# Swaps in a minibinder against the copper chaperone PCu(A)C

The target is the copper chaperone PCu(A)C from Erythrobacteraceae.

Target sequence: MKFTRFAPLALAFTTVALAGCSGEAEEAAAPAAEDVTLEVSNARLMLPAVSGRPGAIYFDVENTGEKNYAIRRADVEGASNAELHGSMEMDGQMMMDSVGQILVNAGESESLEPGGFHVMVFDLDPALEAGGSTEMTLTVVGGKTKTFPVEIRAAGDER

Starting binder: RRISTEAWDLAFEVLEEEAERLGGKIDQFYVYYEDSEDPDEKVLVLLFRINGRDETIRLEVPA

Here is the predicted structure of the unmutated complex.
Amino acid sequence: MKFTRFAPLALAFTTVALAGCSGEAEEAAAPAAEDVTLEVSNARLMLPAVSGRPGAIYFDVENTGEKNYAIRRADVEGASNAELHGSMEMDGQMMMDSVGQILVNAGESESLEPGGFHVMVFDLDPALEAGGSTEMTLTVVGGKTKTFPVEIRAAGDER
Amino acid sequence: RRISTEAWDLAFEVLEEEAERLGGKIDQFYVYYEDSEDPDEKVLVLLFRINGRDETIRLEVPA
Repeated sequence: MKFTRFAPLALAFTTVALAGCSGEAEEAAAPAAEDVTLEVSNARLMLPAVSGRPGAIYFDVENTGEKNYAIRRADVEGASNAELHGSMEMDGQMMMDSVGQILVNAGESESLEPGGFHVMVFDLDPALEAGGSTEMTLTVVGGKTKTFPVEIRAAGDER
Repeated sequence: RRISTEAWDLAFEVLEEEAERLGGKIDQFYVYYEDSEDPDEKVLVLLFRINGRDETIRLEVPA
């Protein structure tokens, strides 16, 4: 039985995990004291070939800091919803469609590219046209955010 | 099923503790819900890769 007793402590511990170590100098580092150390480059939105279908966003990200970050949410200006997608094999299972998060360990990089992880974007504003730009905001576990510009490209344009 | 903010915080905390216990670095992880036999609960499943091995942790949480 993998059903672990759900103690009230687990719920309280979730709250304490973010604030409970505030007595130490290192835990006094509030989110406002330091920005997310994810540096994004080559961010591009590939428009769908068929209007009304989802688009895809790809980018490179480097974690230049000493904390690990898990990207758990994306918001894109001009889209009603964005989801982290990809396929991965874990424990003999293929995890397909929404992956829920992308881990970028301290000092490491990740690349979101065709055939790998990507951000699917839904209900794209028709005003988004190839050659233009929009903005994307990533939210990491812990609630901090990072915002950056995204270039808009036509379907299949990988120049 | 969308993972709540509280569940994300719990998952990341548990994974960091496990990495410290095993003396390794998590290279990849995936978090999702499964149904519980208790209708008032659901199971938060943590799949993760550490030291070349895929591991699973299951936590019961309120539905």

All structures and binding outcomes here are computed predictions, not laboratory measurements.

## R58→V

R58→V is worth a look, because it impairs predicted binding. The swap replaces a long, charged side chain on the binder's third strand with a short, nonpolar one. Neither version docks reliably, so contacts cannot explain the drop. The starting design remains the incumbent, the best design so far.

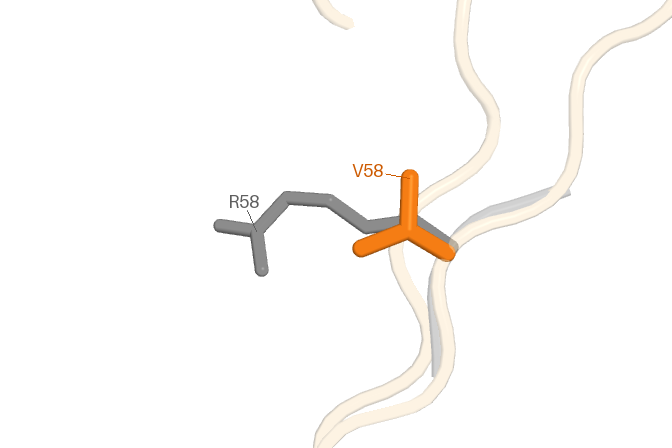
R58→V, with the old binder overlaid on the new pose and no target residue near enough to draw; close-ups show old side chains in gray, new ones in orange and target residues in blue. Only one of the repeated predictions is pictured each time, with dashes for its possible hydrogen bonds; the text counts only contacts that most of the models share.

## E41→F

Here is the call for E41→F: predicted binding is about flat. An aromatic ring replaces an acid on the binder's second strand, and the placement on the target stays uncertain. The swap is not kept.

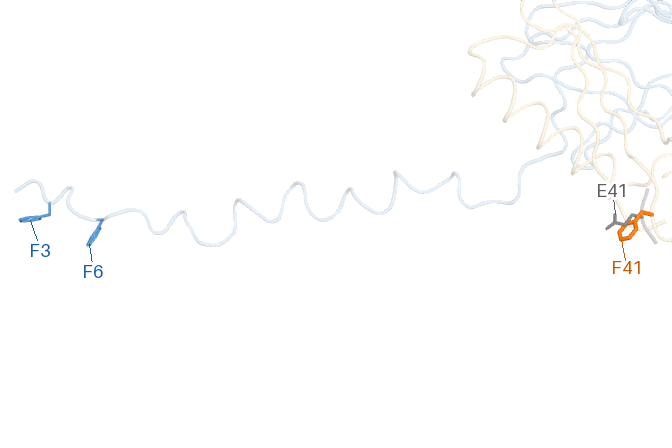
E41→F, with target residues F3 and F6.

## D9→Y

With D9→Y in place, the candidate is predicted to underperform the incumbent. A small acid on the binder's helix becomes a bulky aromatic, but neither complex is dependable enough to show why that hurts. D9 stays.

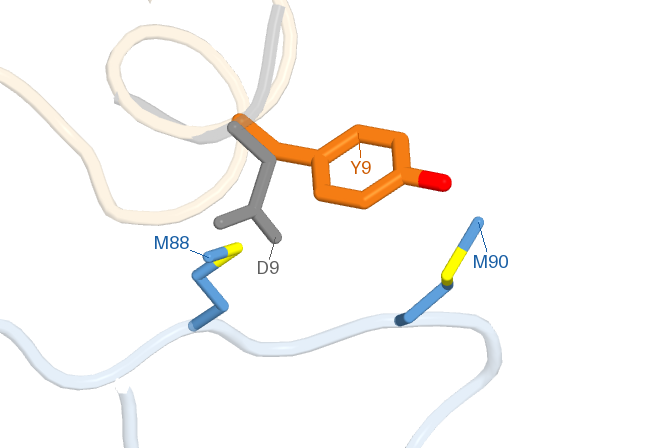
D9→Y, with target M88 and M90 and the old binder overlaid on the new pose.

## F29→V

For F29→V, the computed consequence is a loss in binding. Valine generally suits a strand, so the cost on the binder's first strand may come from losing the phenyl ring, though no trustworthy docking supports that inference. F29 stays.

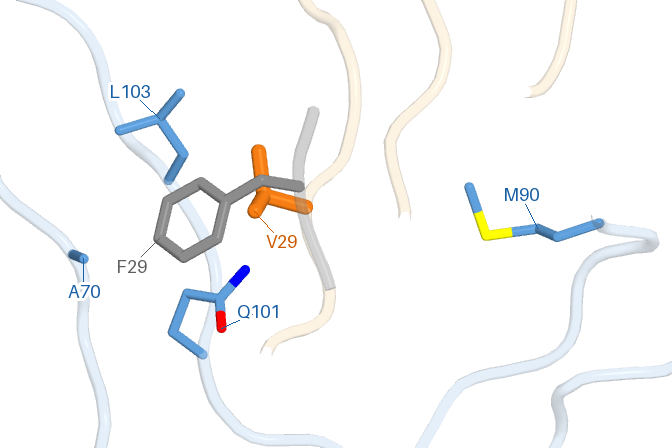
F29→V, with target A70, M90, Q101 and L103.

## Q28→E

Q28→E deserves attention, because it weakens modelled binding. The swap keeps the shape of this first-strand residue while turning a neutral amide into a negative charge. The binder still has no settled position, which leaves the cause open, and Q28 is retained.

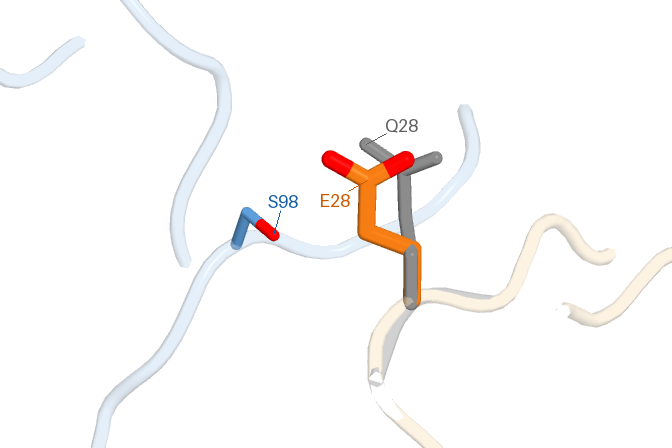
Q28→E, with target S98 and the old binder overlaid on the new pose.

## D27→E/Y30→W

The call for D27→E/Y30→W is that predicted binding is up sharply. The binder now docks in a well-defined way. On its first strand, W30 lies against target M88, M95, M96, D97 and V99, a largely nonpolar patch whose flexible methionines can mould around a ring. E27 only grazes target L103.

It is tempting to credit the tryptophan, but the swaps arrive together and there are no reliable earlier contacts to compare. Both are carried forward in the new incumbent.

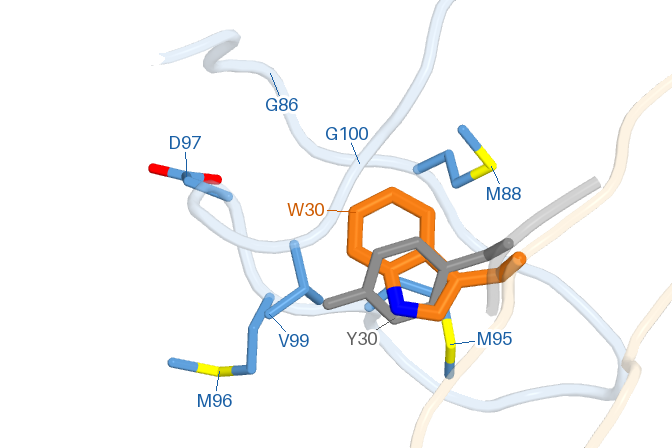
Y30→W, with target residues including M88, M95, M96, D97 and V99.

## I26→L

With I26→L, the candidate outperforms the incumbent in the prediction. Either residue in this binder loop rests against target L103 and makes a backbone hydrogen bond to target N105, so the contacts do not explain the gain. Leucine branches farther from the backbone, which may let the loop sit more comfortably. L26 joins E27 and W30 in the incumbent.

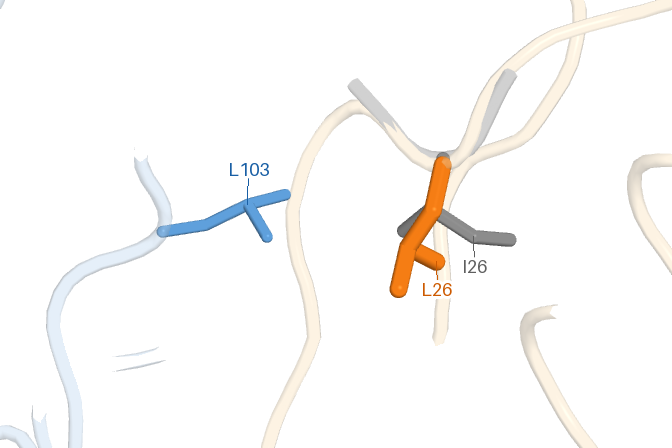
I26→L, with target L103.

## F12→Q

The predicted effect of F12→Q on complex formation is a large loss. In the incumbent, F12 reaches from the binder's helix to target N68, Y69, A70, L103 and V141. With glutamine, the binder no longer docks reliably. A flexible, polar amide is probably a poor substitute for a broad ring on this mostly hydrophobic surface, and F12 stays.

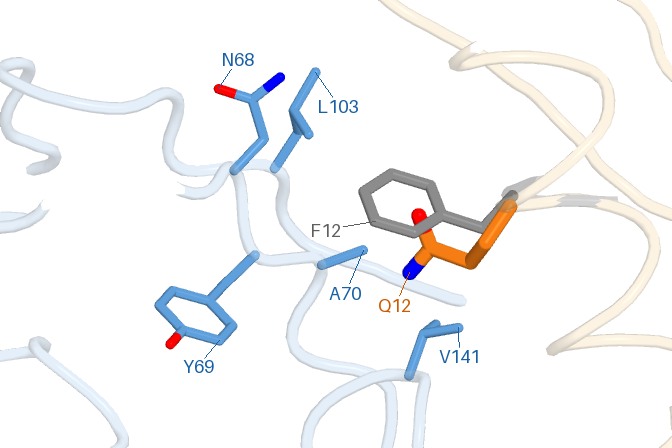
F12→Q overlaid on the earlier design's pose, with target N68, Y69, A70, L103 and V141.

## W8→F/E27→R

W8→F/E27→R merits a look, because it greatly impairs predicted binding. On the binder's helix, W8 covers target R72, G100, Q101 and V141, while the smaller F8 reaches only R72 and Q101. On the first strand, R27 forms a salt bridge with target E108, where E27 only brushes target L103. Elsewhere, binder D9 gains a salt bridge to target R72 and contact with V141, and binder Q28 leaves target M88.

The new charge pairs apparently fail to make up for the lost packing, though neither swap can be blamed alone. Both are dropped.

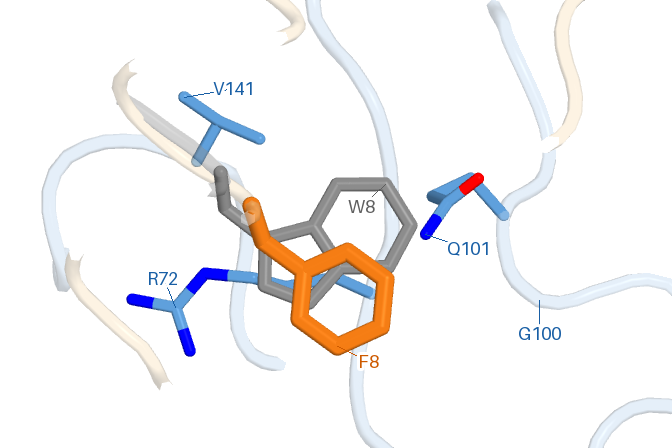
W8→F, with target R72, G100, Q101 and V141.

## L26→P

Here is the verdict on L26→P: predicted binding is far down. Binder L26 offers side-chain contact with target L103 and a backbone hydrogen bond to target N105, whereas the proline candidate cannot be placed with confidence. Proline lacks an amide hydrogen and restricts the backbone, so it plausibly disrupts the loop shape behind both interactions. L26 stays.

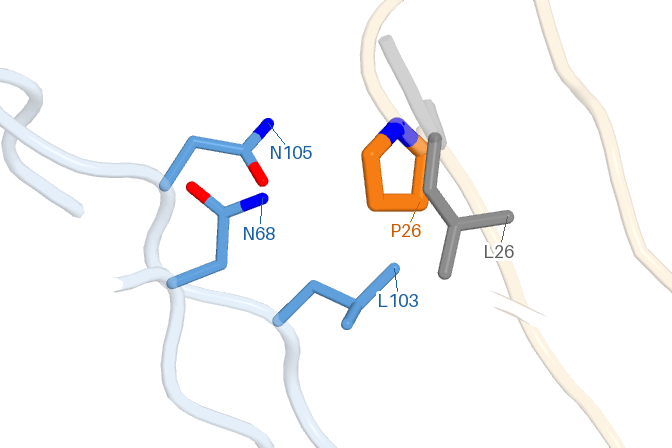
L26→P, with target N68, L103 and N105.

## F29→Y

Carrying F29→Y, the candidate is expected to fall far behind the incumbent. Binder F29 sits against target A70, Q101 and L103, with a backbone hydrogen bond to Q101. Tyrosine still touches and hydrogen-bonds to Q101 but loses A70 and L103.

Contacts along the binder's helix change too. W8 loses target R72 and V141, while D9 trades its hydrogen bond to target G142 for a salt bridge with R72 and contact with V141. The added hydroxyl probably fits poorly in a snug, nonpolar site and displaces its neighbours. The incumbent stands.

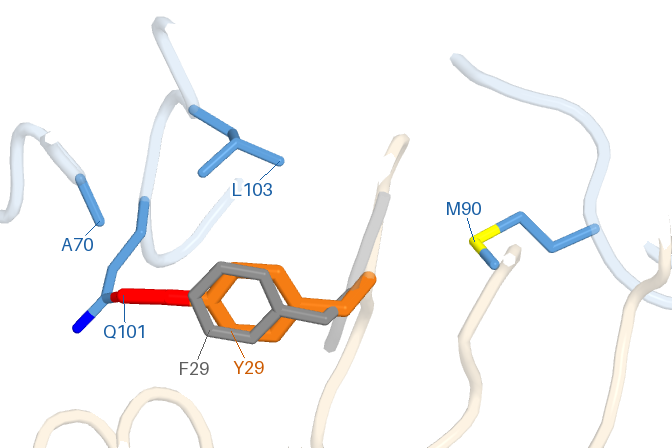
F29→Y, with target A70, M90, Q101 and L103.

## D9→Y alongside L26, E27 and W30

In this background, the computed consequence of D9→Y is a large loss in binding. Binder D9 hydrogen-bonds to the backbone of target G142, whereas tyrosine merely skims target V141. A short carboxylate suits a backbone amide partner, and the ring seems to give up that bond for little packing in return. D9 is kept.

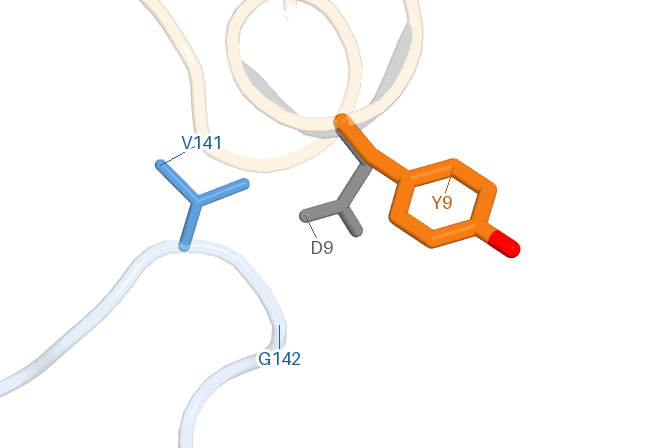
D9→Y, with target V141 and G142.

## W30→Y

W30→Y is worth examining, because it greatly improves predicted binding. In the current incumbent, W30 packs only against target M88. Tyrosine reaches target M88, M95 and V99, and nearby binder Q28 gains a hydrogen bond to target Q101. The smaller ring may let the first strand seat more closely.

This candidate becomes the incumbent, keeping L26 and E27. Since it restores the starting residue, tryptophan is evidently unnecessary for a well-defined complex once those two are present.

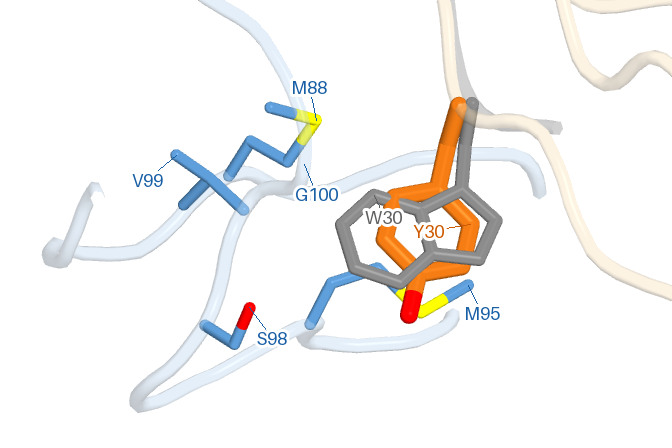
W30→Y, with target M88, M95, S98, V99 and G100.

## L22→R/L47→Y

The call on L22→R/L47→Y is that modelled binding is down steeply. Position 22, on the binder's helix, makes no consistent target contact as either residue. On the second strand, L47 touches target M90, and Y47 adds target M95.

These contacts do not account for the loss. Either leucine might support the binder's own fold, but the paired swaps cannot be separated, and neither is kept.

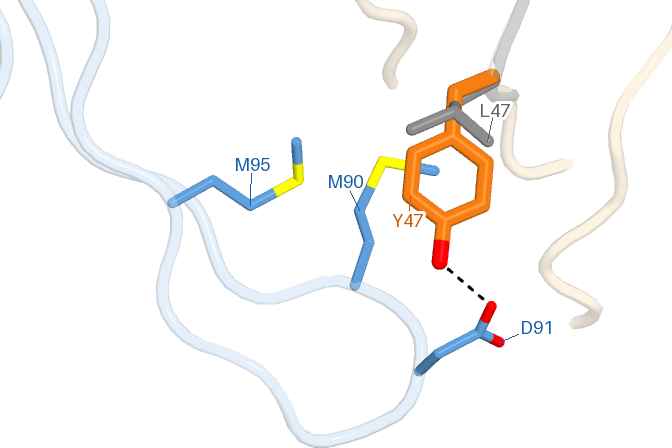
L47→Y, with target M90, D91 and M95 and the old binder overlaid on the new pose.

## F12→M

With F12→M in place, predicted binding falls well short of the incumbent's, a large drop. Methionine keeps target A70 and V141 but loses N68, Y69 and L103, and binder E16 loses its hydrogen bond to target N68. Taken with the glutamine result, this suggests that the helix needs the breadth of a ring here as well as hydrophobicity. F12 stays.

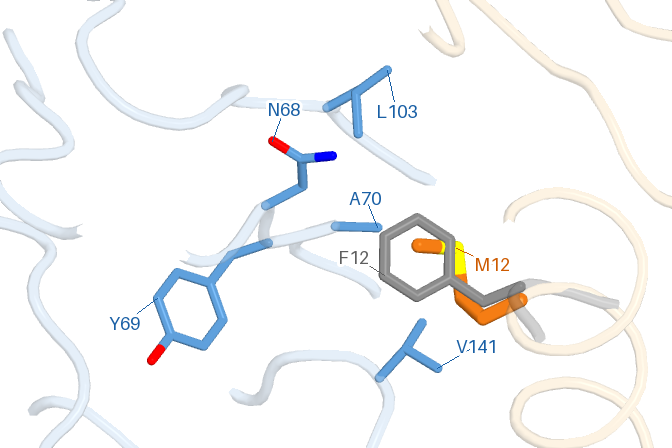
F12→M, with target N68, Y69, A70, L103 and V141.

## L26→V

For complex formation, L26→V brings a large predicted loss. Valine preserves the binder loop's contact with target L103 and its backbone bond to target N105, but binder Q28 loses its hydrogen bond to target Q101. The shorter side chain may shift the adjoining strand. Valine and isoleucine both branch next to the backbone and both trail leucine, which points to a preference for its shape. L26 is retained.

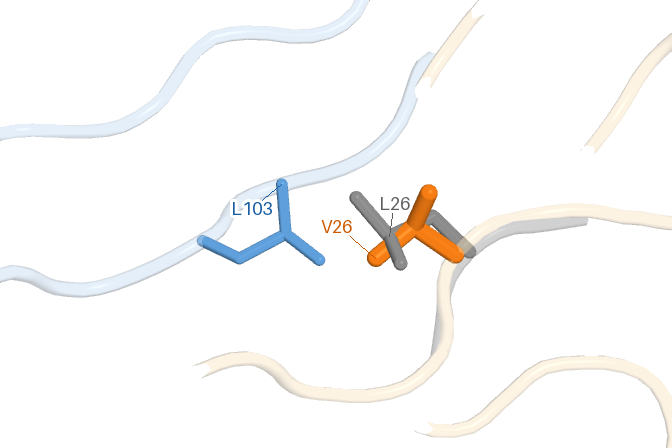
L26→V, with target L103.

## F29→S/Y30→I

F29→S/Y30→I is of interest because it severely weakens predicted binding. In the incumbent, F29 meets target A70 and Q101 and bonds to Q101 through its backbone, while Y30 covers target M88, M95 and V99. Without these rings, the binder has no dependable placement. Lost packing on both faces of the first strand is a likely cause, though each swap's share is unknown. Neither is adopted.

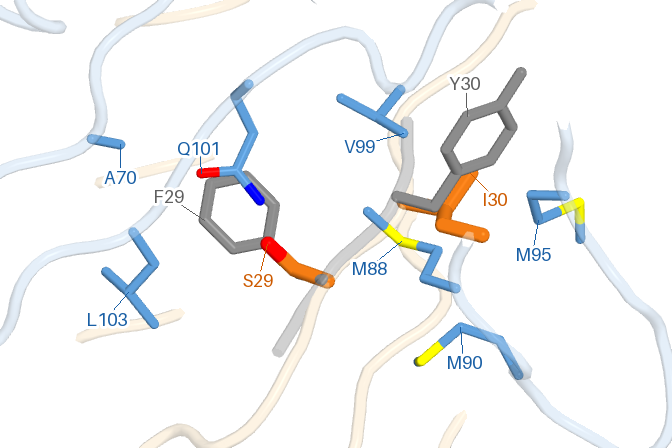
F29→S/Y30→I overlaid on the earlier design's pose, with target A70, M88, M90, M95, V99, Q101 and L103.

## I26→L/D27→E and the target's preferences

The best design overall differs from the start only by I26→L/D27→E, yet its predicted binding is far better and its interface is modelled with confidence.

Final binder: RRISTEAWDLAFEVLEEEAERLGGKLEQFYVYYEDSEDPDEKVLVLLFRINGRDETIRLEVPA

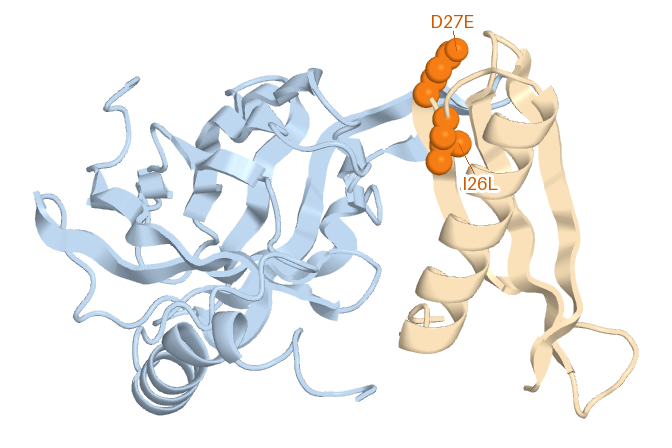
The whole final complex, with the target in pale blue, the binder in pale orange and the side chains of I26→L/D27→E as orange spheres.

The predictions favor a binder that brings closely fitted aromatic rings from both its helix and its first strand. Phenylalanine is preferred at binder position 12, against the target surface around Y69, A70, L103 and V141, and at position 29, against target A70 and Q101. Tyrosine at position 30 suits target M88, M95 and V99 better than tryptophan does. Binder W8 spans target R72, G100, Q101 and V141 and looks worth keeping, although it is only swapped as part of a pair.

Around those rings, the predictions favor leucine at binder position 26, aspartate at 9 for the backbone of target G142, and glutamine at 28 for target Q101. Binder E27 belongs to the favored combination, but its own contribution is never isolated. Other binder residues complete the modelled interface without being tested singly: E16 hydrogen-bonds to target N68, and K25 pairs with target E108. Binder L47, R49 and D54 gather around target M90, with R49 and D54 also bonding to the backbone of target E89 and D91, respectively.

The predictions disfavor flexible replacements for binder F12, a hydroxyl or a smaller side chain at 29, proline or β-branching at 26, and a bulky ring at 9. They also favor preserving the existing fit over collecting contacts, since candidates that gain a salt bridge or reach another methionine can still fare far worse.